# A minibinder for Actinomycetes nicotinamidase

The target was nicotinamidase from Actinomycetes: MSRVLVVVDVQNDFCEGGSLAVAGGAATASAISAAVEAGGYDHVVATRDHHIDPGAHFSDHPDYVDSWPPHCVAGTPGADFHPNLTVAPRFEAVFDKGEYAAAYSGFEGSDAAGDSLAEWLREHDASDVDVCGIATDYCVMATALDAARAGFATRVLLPLTAAVAPANVPSVVNDLTAAGVTVA

The starting minibinder was: SRALRRFLRALGREYRAFLRAARRAINNPGATPFDKYVKVTDASNRFRRRNQRAIKRLPESDKEAAYKAYSKVSQLVFRIELRQHLALLQ

This is the structural model for those sequences.
Amino acid sequence: MSRVLVVVDVQNDFCEGGSLAVAGGAATASAISAAVEAGGYDHVVATRDHHIDPGAHFSDHPDYVDSWPPHCVAGTPGADFHPNLTVAPRFEAVFDKGEYAAAYSGFEGSDAAGDSLAEWLREHDASDVDVCGIATDYCVMATALDAARAGFATRVLLPLTAAVAPANVPSVVNDLTAAGVTVA
Amino acid sequence: SRALRRFLRALGREYRAFLRAARRAINNPGATPFDKYVKVTDASNRFRRRNQRAIKRLPESDKEAAYKAYSKVSQLVFRIELRQHLALLQ
């Protein structure tokens, strides 16, 4: 039985200065690094948006609902982990998602071996899954809900997340709680 | 190729199955926005899992074309899924 931390999408384009910046992203990257350094996890893994050709998800004239400016394009600095995420070299696996279609949940991603996050977690006897990263109201929420539905004891570390819209956070907390996800 | 044509027909069937499940969930007058989200994402996850497995079984020469077709349909699936996600955020 193991405790795993899943670090969601802490990438340059989702942080200050990026093409789809989330306020507090850089500080969140620092806080996550400190939390990993403090210990307590048997494994730490990450997810990344990793777009090659996601179709209409990218637009020169985005509506910020169905379409967005280009971001996290594979092979560009925008897709790289933010430098404040100093623990990134310690990630045991990285699950890339969204190559050819938009994807919010980290459970849609694959690691270098082609394994899904769910397969990886089962292979490592994961029982408890903590979720942190960017954004509280999108990819973090979707990943946590999928983790709970996959049968993992799931907790979102709210202070270690950054929201696209802070006003969404009460609704996110309510929906996570209703699904049996602990919000800490 | 024959394998690719078979895959493309199955992709169409799986997409229509997703649409039926999603519409049933969305149009249920007794369902909360959260209930709709869960049922739509369950359907989209089944759609993705089945098609990704089918692509893995294809000859290597067919995989690029299969991924391109799958990606276009998957984008349509995602838009429906996204609308349910946004409904949770009010």

All structures and binding effects here were computed from models, not measured.

## Helix 2 and the face opposite target Y104

The first trial was N45Y, on the binder's helix 2, where the asparagine only grazed the target's D146 and R149. Predicted affinity rose sharply, and this variant became the running best. The tyrosine lay against target E108 and D146 and hydrogen-bonded to D146. It probably bridged a gap that asparagine was too short to cross.

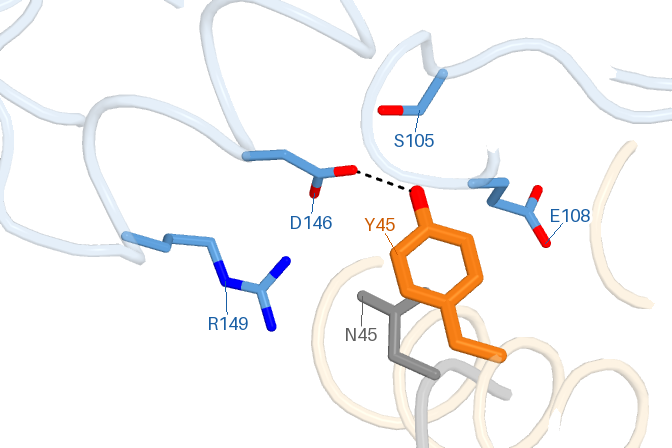
N45Y, with the old side chain in gray, the new one in orange, and target S105, E108, D146 and R149 in blue. In every panel, a dashed line is a polar contact in that particular model; only those that persist from model to model count as bonds in the text.

Next came D42E+F78L. Binder D42 formed a salt bridge with target R149, while F78, on helix 3, rested on target A102 and Y104. The pair was predicted to weaken binding greatly. The glutamate hardly reached R149, the leucine merely brushed A102, and binder H85 lost its contact with Y104. Both substitutions kept the general chemistry but changed the shape, and either could have been responsible.

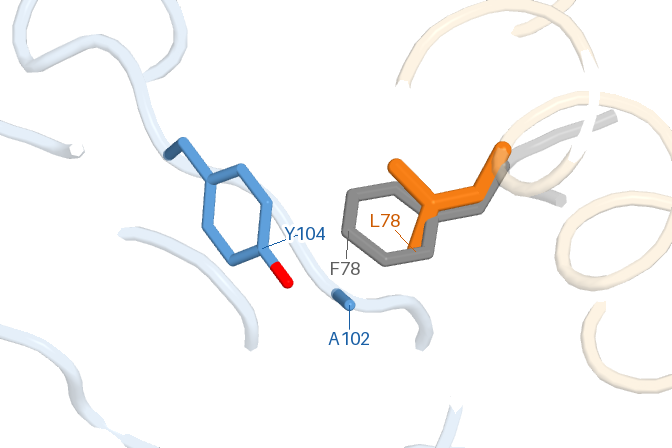
F78L beside target A102 and Y104.

H85F replaced a helix 3 histidine that sat against target Y104 and Y138 and hydrogen-bonded to the backbone of D137. The predicted effect was strongly negative. The phenylalanine could not be placed reliably, so any explanation is tentative, but its ring has no nitrogen with which to make that hydrogen bond.

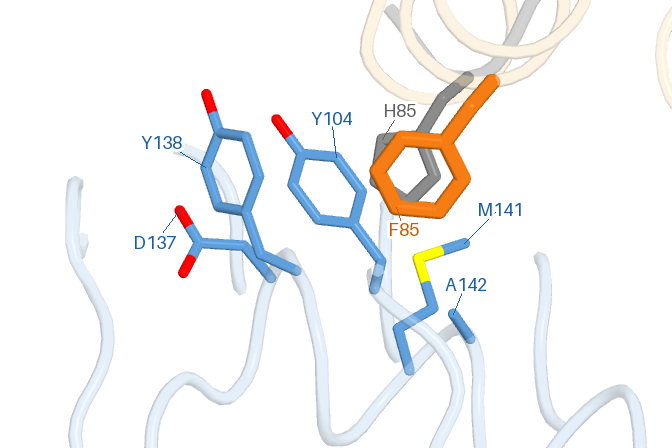
H85F among target Y104, D137, Y138, M141 and A142.

With F78I, the ring lying on target A102 and Y104 gave way to a branched side chain. This variant was predicted to bind far more weakly. Isoleucine kept A102 but lost Y104, and binder Y70 came away from target Y100 and A101. Being hydrophobic was apparently not enough without the reach of a flat ring.

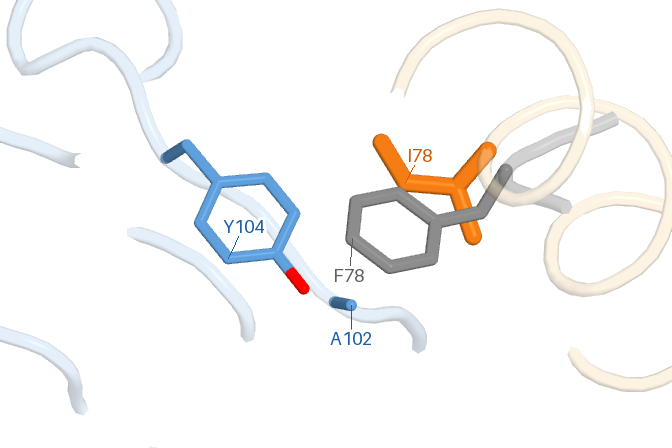
F78I with target A102 and Y104.

## Around target Y100 and the edges of the site

Y67R exchanged a helix 3 tyrosine that leaned on target Y100. Predicted affinity was essentially unchanged, and the running best still carried only N45Y. Arginine also lay against Y100 and added a hydrogen bond to it, which suggests that either long side chain could serve here.

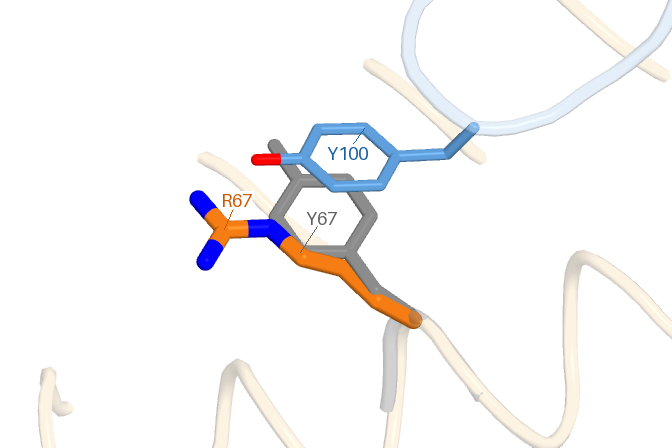
Y67R next to target Y100.

F34Y+Y70D altered two binder rings: F34 touched target L145 and A179, and Y70 touched target Y100 and A101. Together, the substitutions were expected to hurt. Y34 retained only A179, and D70 made no lasting contact with the target. Losing the ring at position 70 was a plausible cost, though this trial could not separate the two changes.

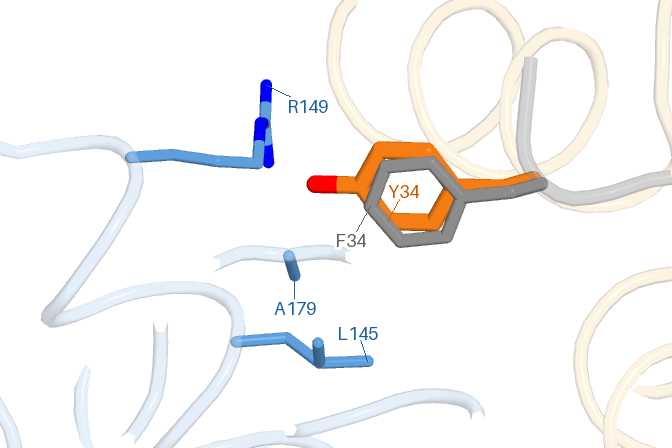
F34Y near target L145, R149 and A179.

In R48H+F78V, the binder residues replaced were an arginine salt-bridged to target E108 and the phenylalanine on target A102 and Y104. Predicted affinity fell steeply. Histidine made only glancing contact with target A101 and E108, while valine reached A102 alone. The missing salt bridge and the missing contact with Y104 may both have contributed.

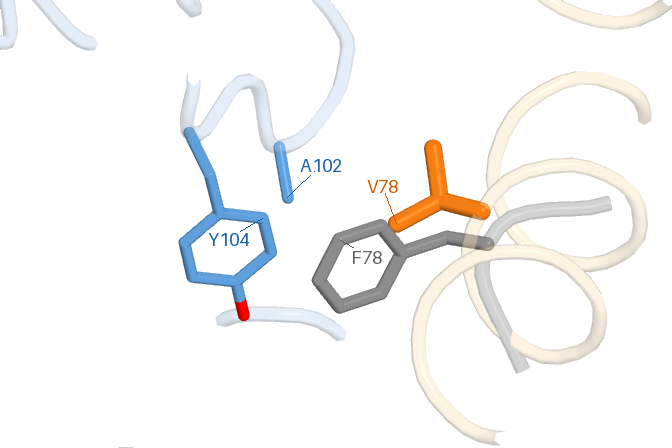
F78V beside target A102 and Y104.

R49D+Q90H involved two peripheral binder residues. R49 had no stable partner on the target, and the terminal Q90 just skimmed target S171. The variant was predicted to bind much more weakly. Neither new residue held a steady contact, and although binder Y70 slipped off target Y100, the contacts do not explain so large a loss. One possibility is that an aspartate at position 49 was unfavorable near an acidic stretch of the target.

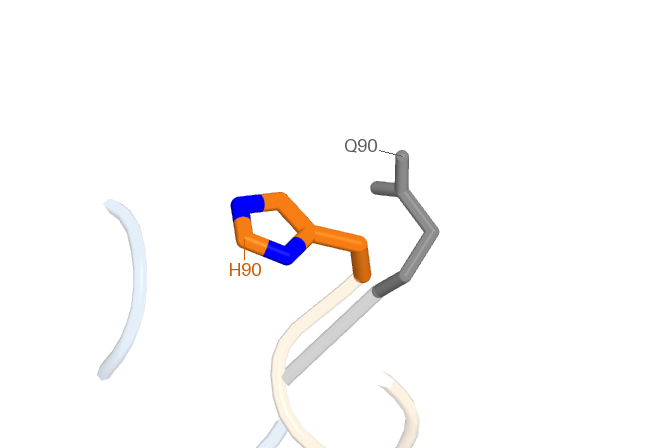
Q90H, with no target residue close enough to be drawn.

## The aromatic contacts and the tip of helix 3

F78M put a flexible side chain where the binder's ring met target A102 and Y104. The predicted effect was large and negative. Methionine touched A102 but not Y104, and the hydrogen bond from binder Y45 to target D146 disappeared, although others formed elsewhere. As with leucine, isoleucine and valine, an aliphatic chain seemed a poor stand-in for the ring.

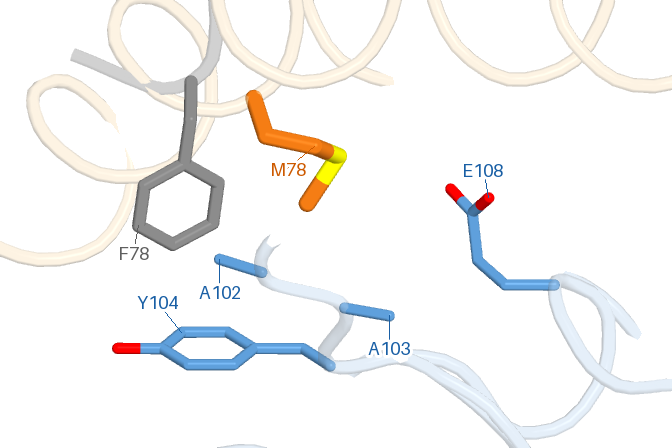
F78M with target A102, A103, Y104 and E108.

Y45F+L89Q changed both helices. Binder Y45 lay against target E108 and hydrogen-bonded to D146, while binder L89 nestled among target D137, Y138 and N168, its backbone bonded to S171. The combination was expected to hurt badly. The model gave no dependable placement for either new side chain. Removing the tyrosine hydroxyl and making the leucine site polar were both possible causes.

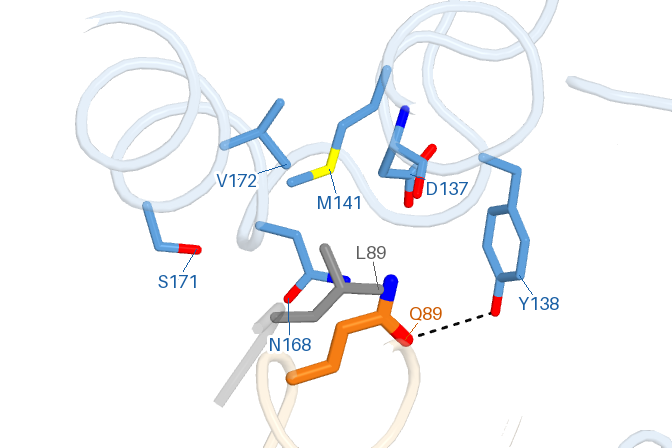
L89Q among target D137, Y138, M141, N168, S171 and V172.

Y37R+Y45F paired the same substitution at the D146 contact with a change to binder Y37, which rested on target L145. Predicted affinity dropped far below that of the running best, still the N45Y variant. The positions of both new residues were again uncertain. Two losses sharing Y45F hinted that the hydroxyl mattered, but that substitution was never tried alone, and arginine may also have suited the nonpolar L145 poorly.

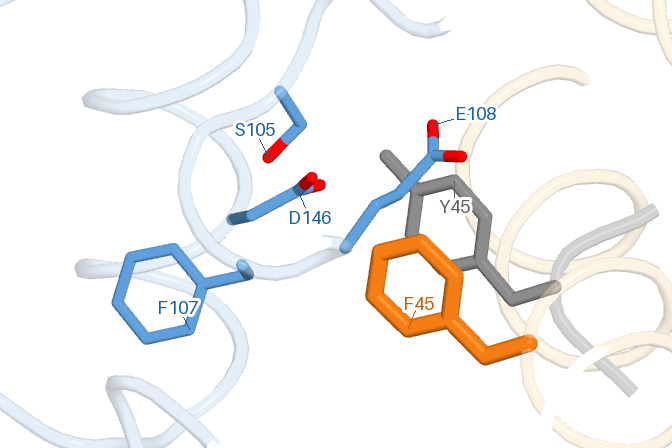
Y45F near target S105, F107, E108 and D146.

## The target's loops and the patch around its L145

In F34Y+Q75S, binder F34 had been touching target L145 and A179. Binder Q75 lay against target A56 and H57 and hydrogen-bonded to the backbone of D66. The pair was predicted to strengthen binding, and both substitutions joined the running best. Y34 kept both contacts, S75 hydrogen-bonded to the backbone of A56, and binder R83 gained a salt bridge with D66. The short serine may have fitted this loop more comfortably, though neither change was isolated. The result also made Y70D the likelier cause of the earlier loss with F34Y.

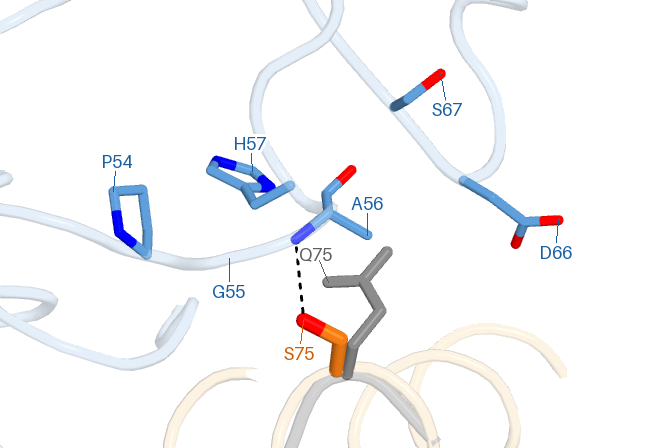
Q75S beside target P54, G55, A56, H57 and D66.

R48K+L86R replaced the binder arginine paired with target E108 and a leucine that touched target Y138. This variant was predicted to bind more tightly and became the running best. Lysine preserved the salt bridge, met target A101 and hydrogen-bonded to the backbone of A102. R86 lay against target V65 and bonded to its backbone, while binder L82 picked up target W68. Both new side chains are hydrogen-bond donors, which plausibly suited the exposed backbone of these loops, but their separate contributions were unknown.

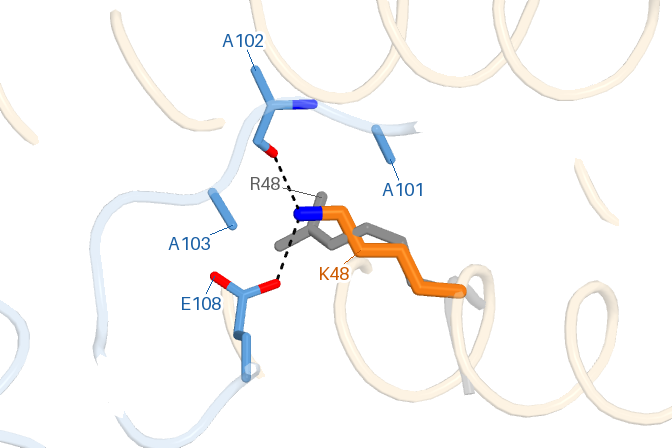
R48K with target A101, A102, A103 and E108.

F78N+L89F removed the binder's ring from target A102 and Y104 and introduced one where L89 touched target D137, Y138, M141 and N168. Predicted affinity fell. N78 hydrogen-bonded to the backbone of A102 but lacked the Y104 contact. F89 reached target V172 but lost Y138, and binder H85 parted from Y104 and M141. The new contacts apparently did not make up for the looser fit against the target's tyrosines.

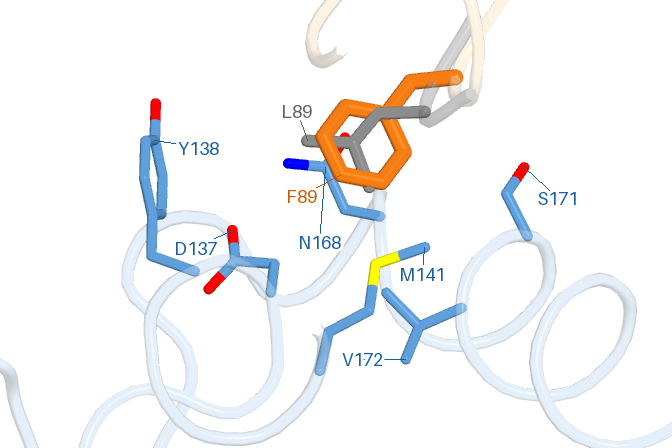
L89F among target D137, Y138, M141, N168, S171 and V172.

Y45N+R79N restored the starting asparagine where binder Y45 met target E108 and D146, and shortened an arginine lying against target D66. The predicted effect was negative. N79 still touched D66, though without a positive charge, whereas N45 scarcely reached E108 and made no bond to D146. Given the first trial, losing the tyrosine was the likelier cause.

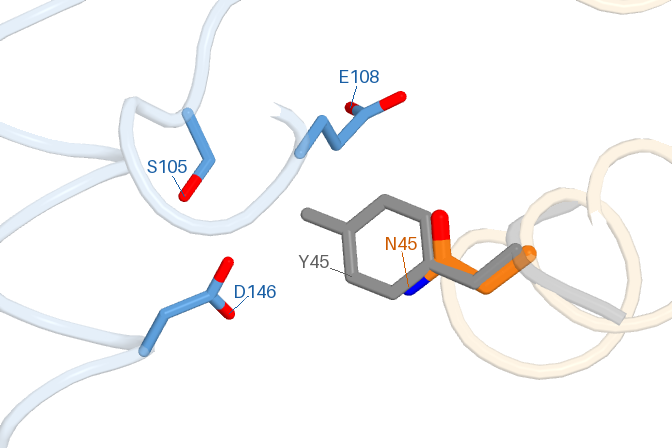
Y45N near target S105, E108 and D146.

Y37M+R86M placed methionines where binder Y37 rested on target L145 and binder R86 bonded to the backbone of target V65. The pair was predicted to weaken binding substantially. M37 made only faint contact with L145, and M86 settled on target Y138 instead of V65. Binder K48 also lost target A101, and binder L82 lost target W68. Methionine offers neither a broad ring nor a side-chain hydrogen-bond donor, and either lack could have mattered.

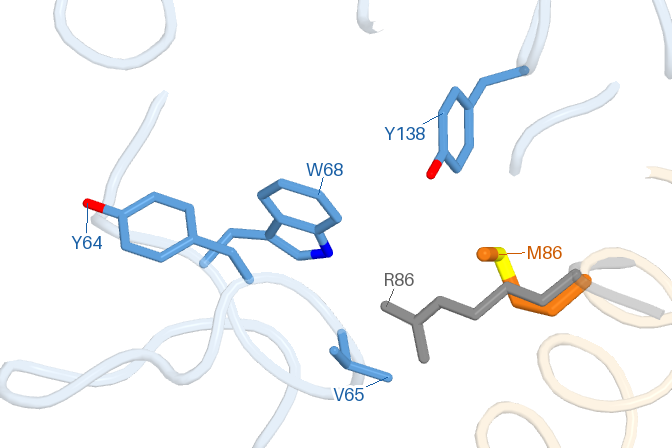
R86M with target Y64, V65, W68 and Y138.

## The interface as a whole

The best design overall carried F34Y+N45Y+R48K+Q75S+L86R. Its interface was modelled with confidence, and it was predicted to bind far more tightly than the start.

Its sequence was: SRALRRFLRALGREYRAFLRAARRAINNPGATPYDKYVKVTDASYRFKRRNQRAIKRLPESDKEAAYKAYSKVSSLVFRIELRQHRALLQ

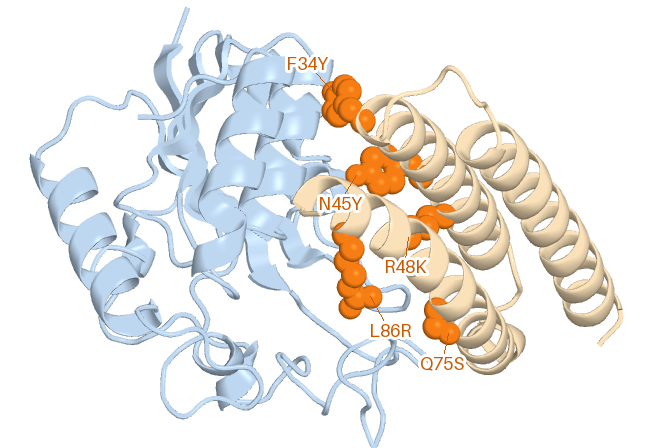
The final complex, with the target in pale blue, the binder in pale orange, and side chains that differ from the start as orange spheres.

The predictions favored a binder built around three rings, each supported by a single substitution. Tyrosine at position 45 reached target E108 and D146, phenylalanine at 78 covered target A102 and Y104, and histidine at 85 combined aromatic contact with a hydrogen bond to the backbone of target D137.

Evidence for the surrounding positions came from paired substitutions and was less certain. The favored design had aromatic residues at 34 and 37 against target L145, tyrosine at 70 against target Y100, and leucine at 89 beside target Y138. It matched charges, with aspartate at 42 opposite target R149 and lysine at 48 opposite target E108. Serine at 75 and arginine at 86 hydrogen-bonded to the backbone of the target's loops.

Binder position 67 accepted either tyrosine or arginine, but similar-looking residues were often not interchangeable elsewhere. The predictions argued most clearly against aliphatic side chains at 78, phenylalanine at 85 and asparagine at 45, and more tentatively against removing the hydroxyl at 45 or the ring at 37, or placing an acidic residue at 49 or 70.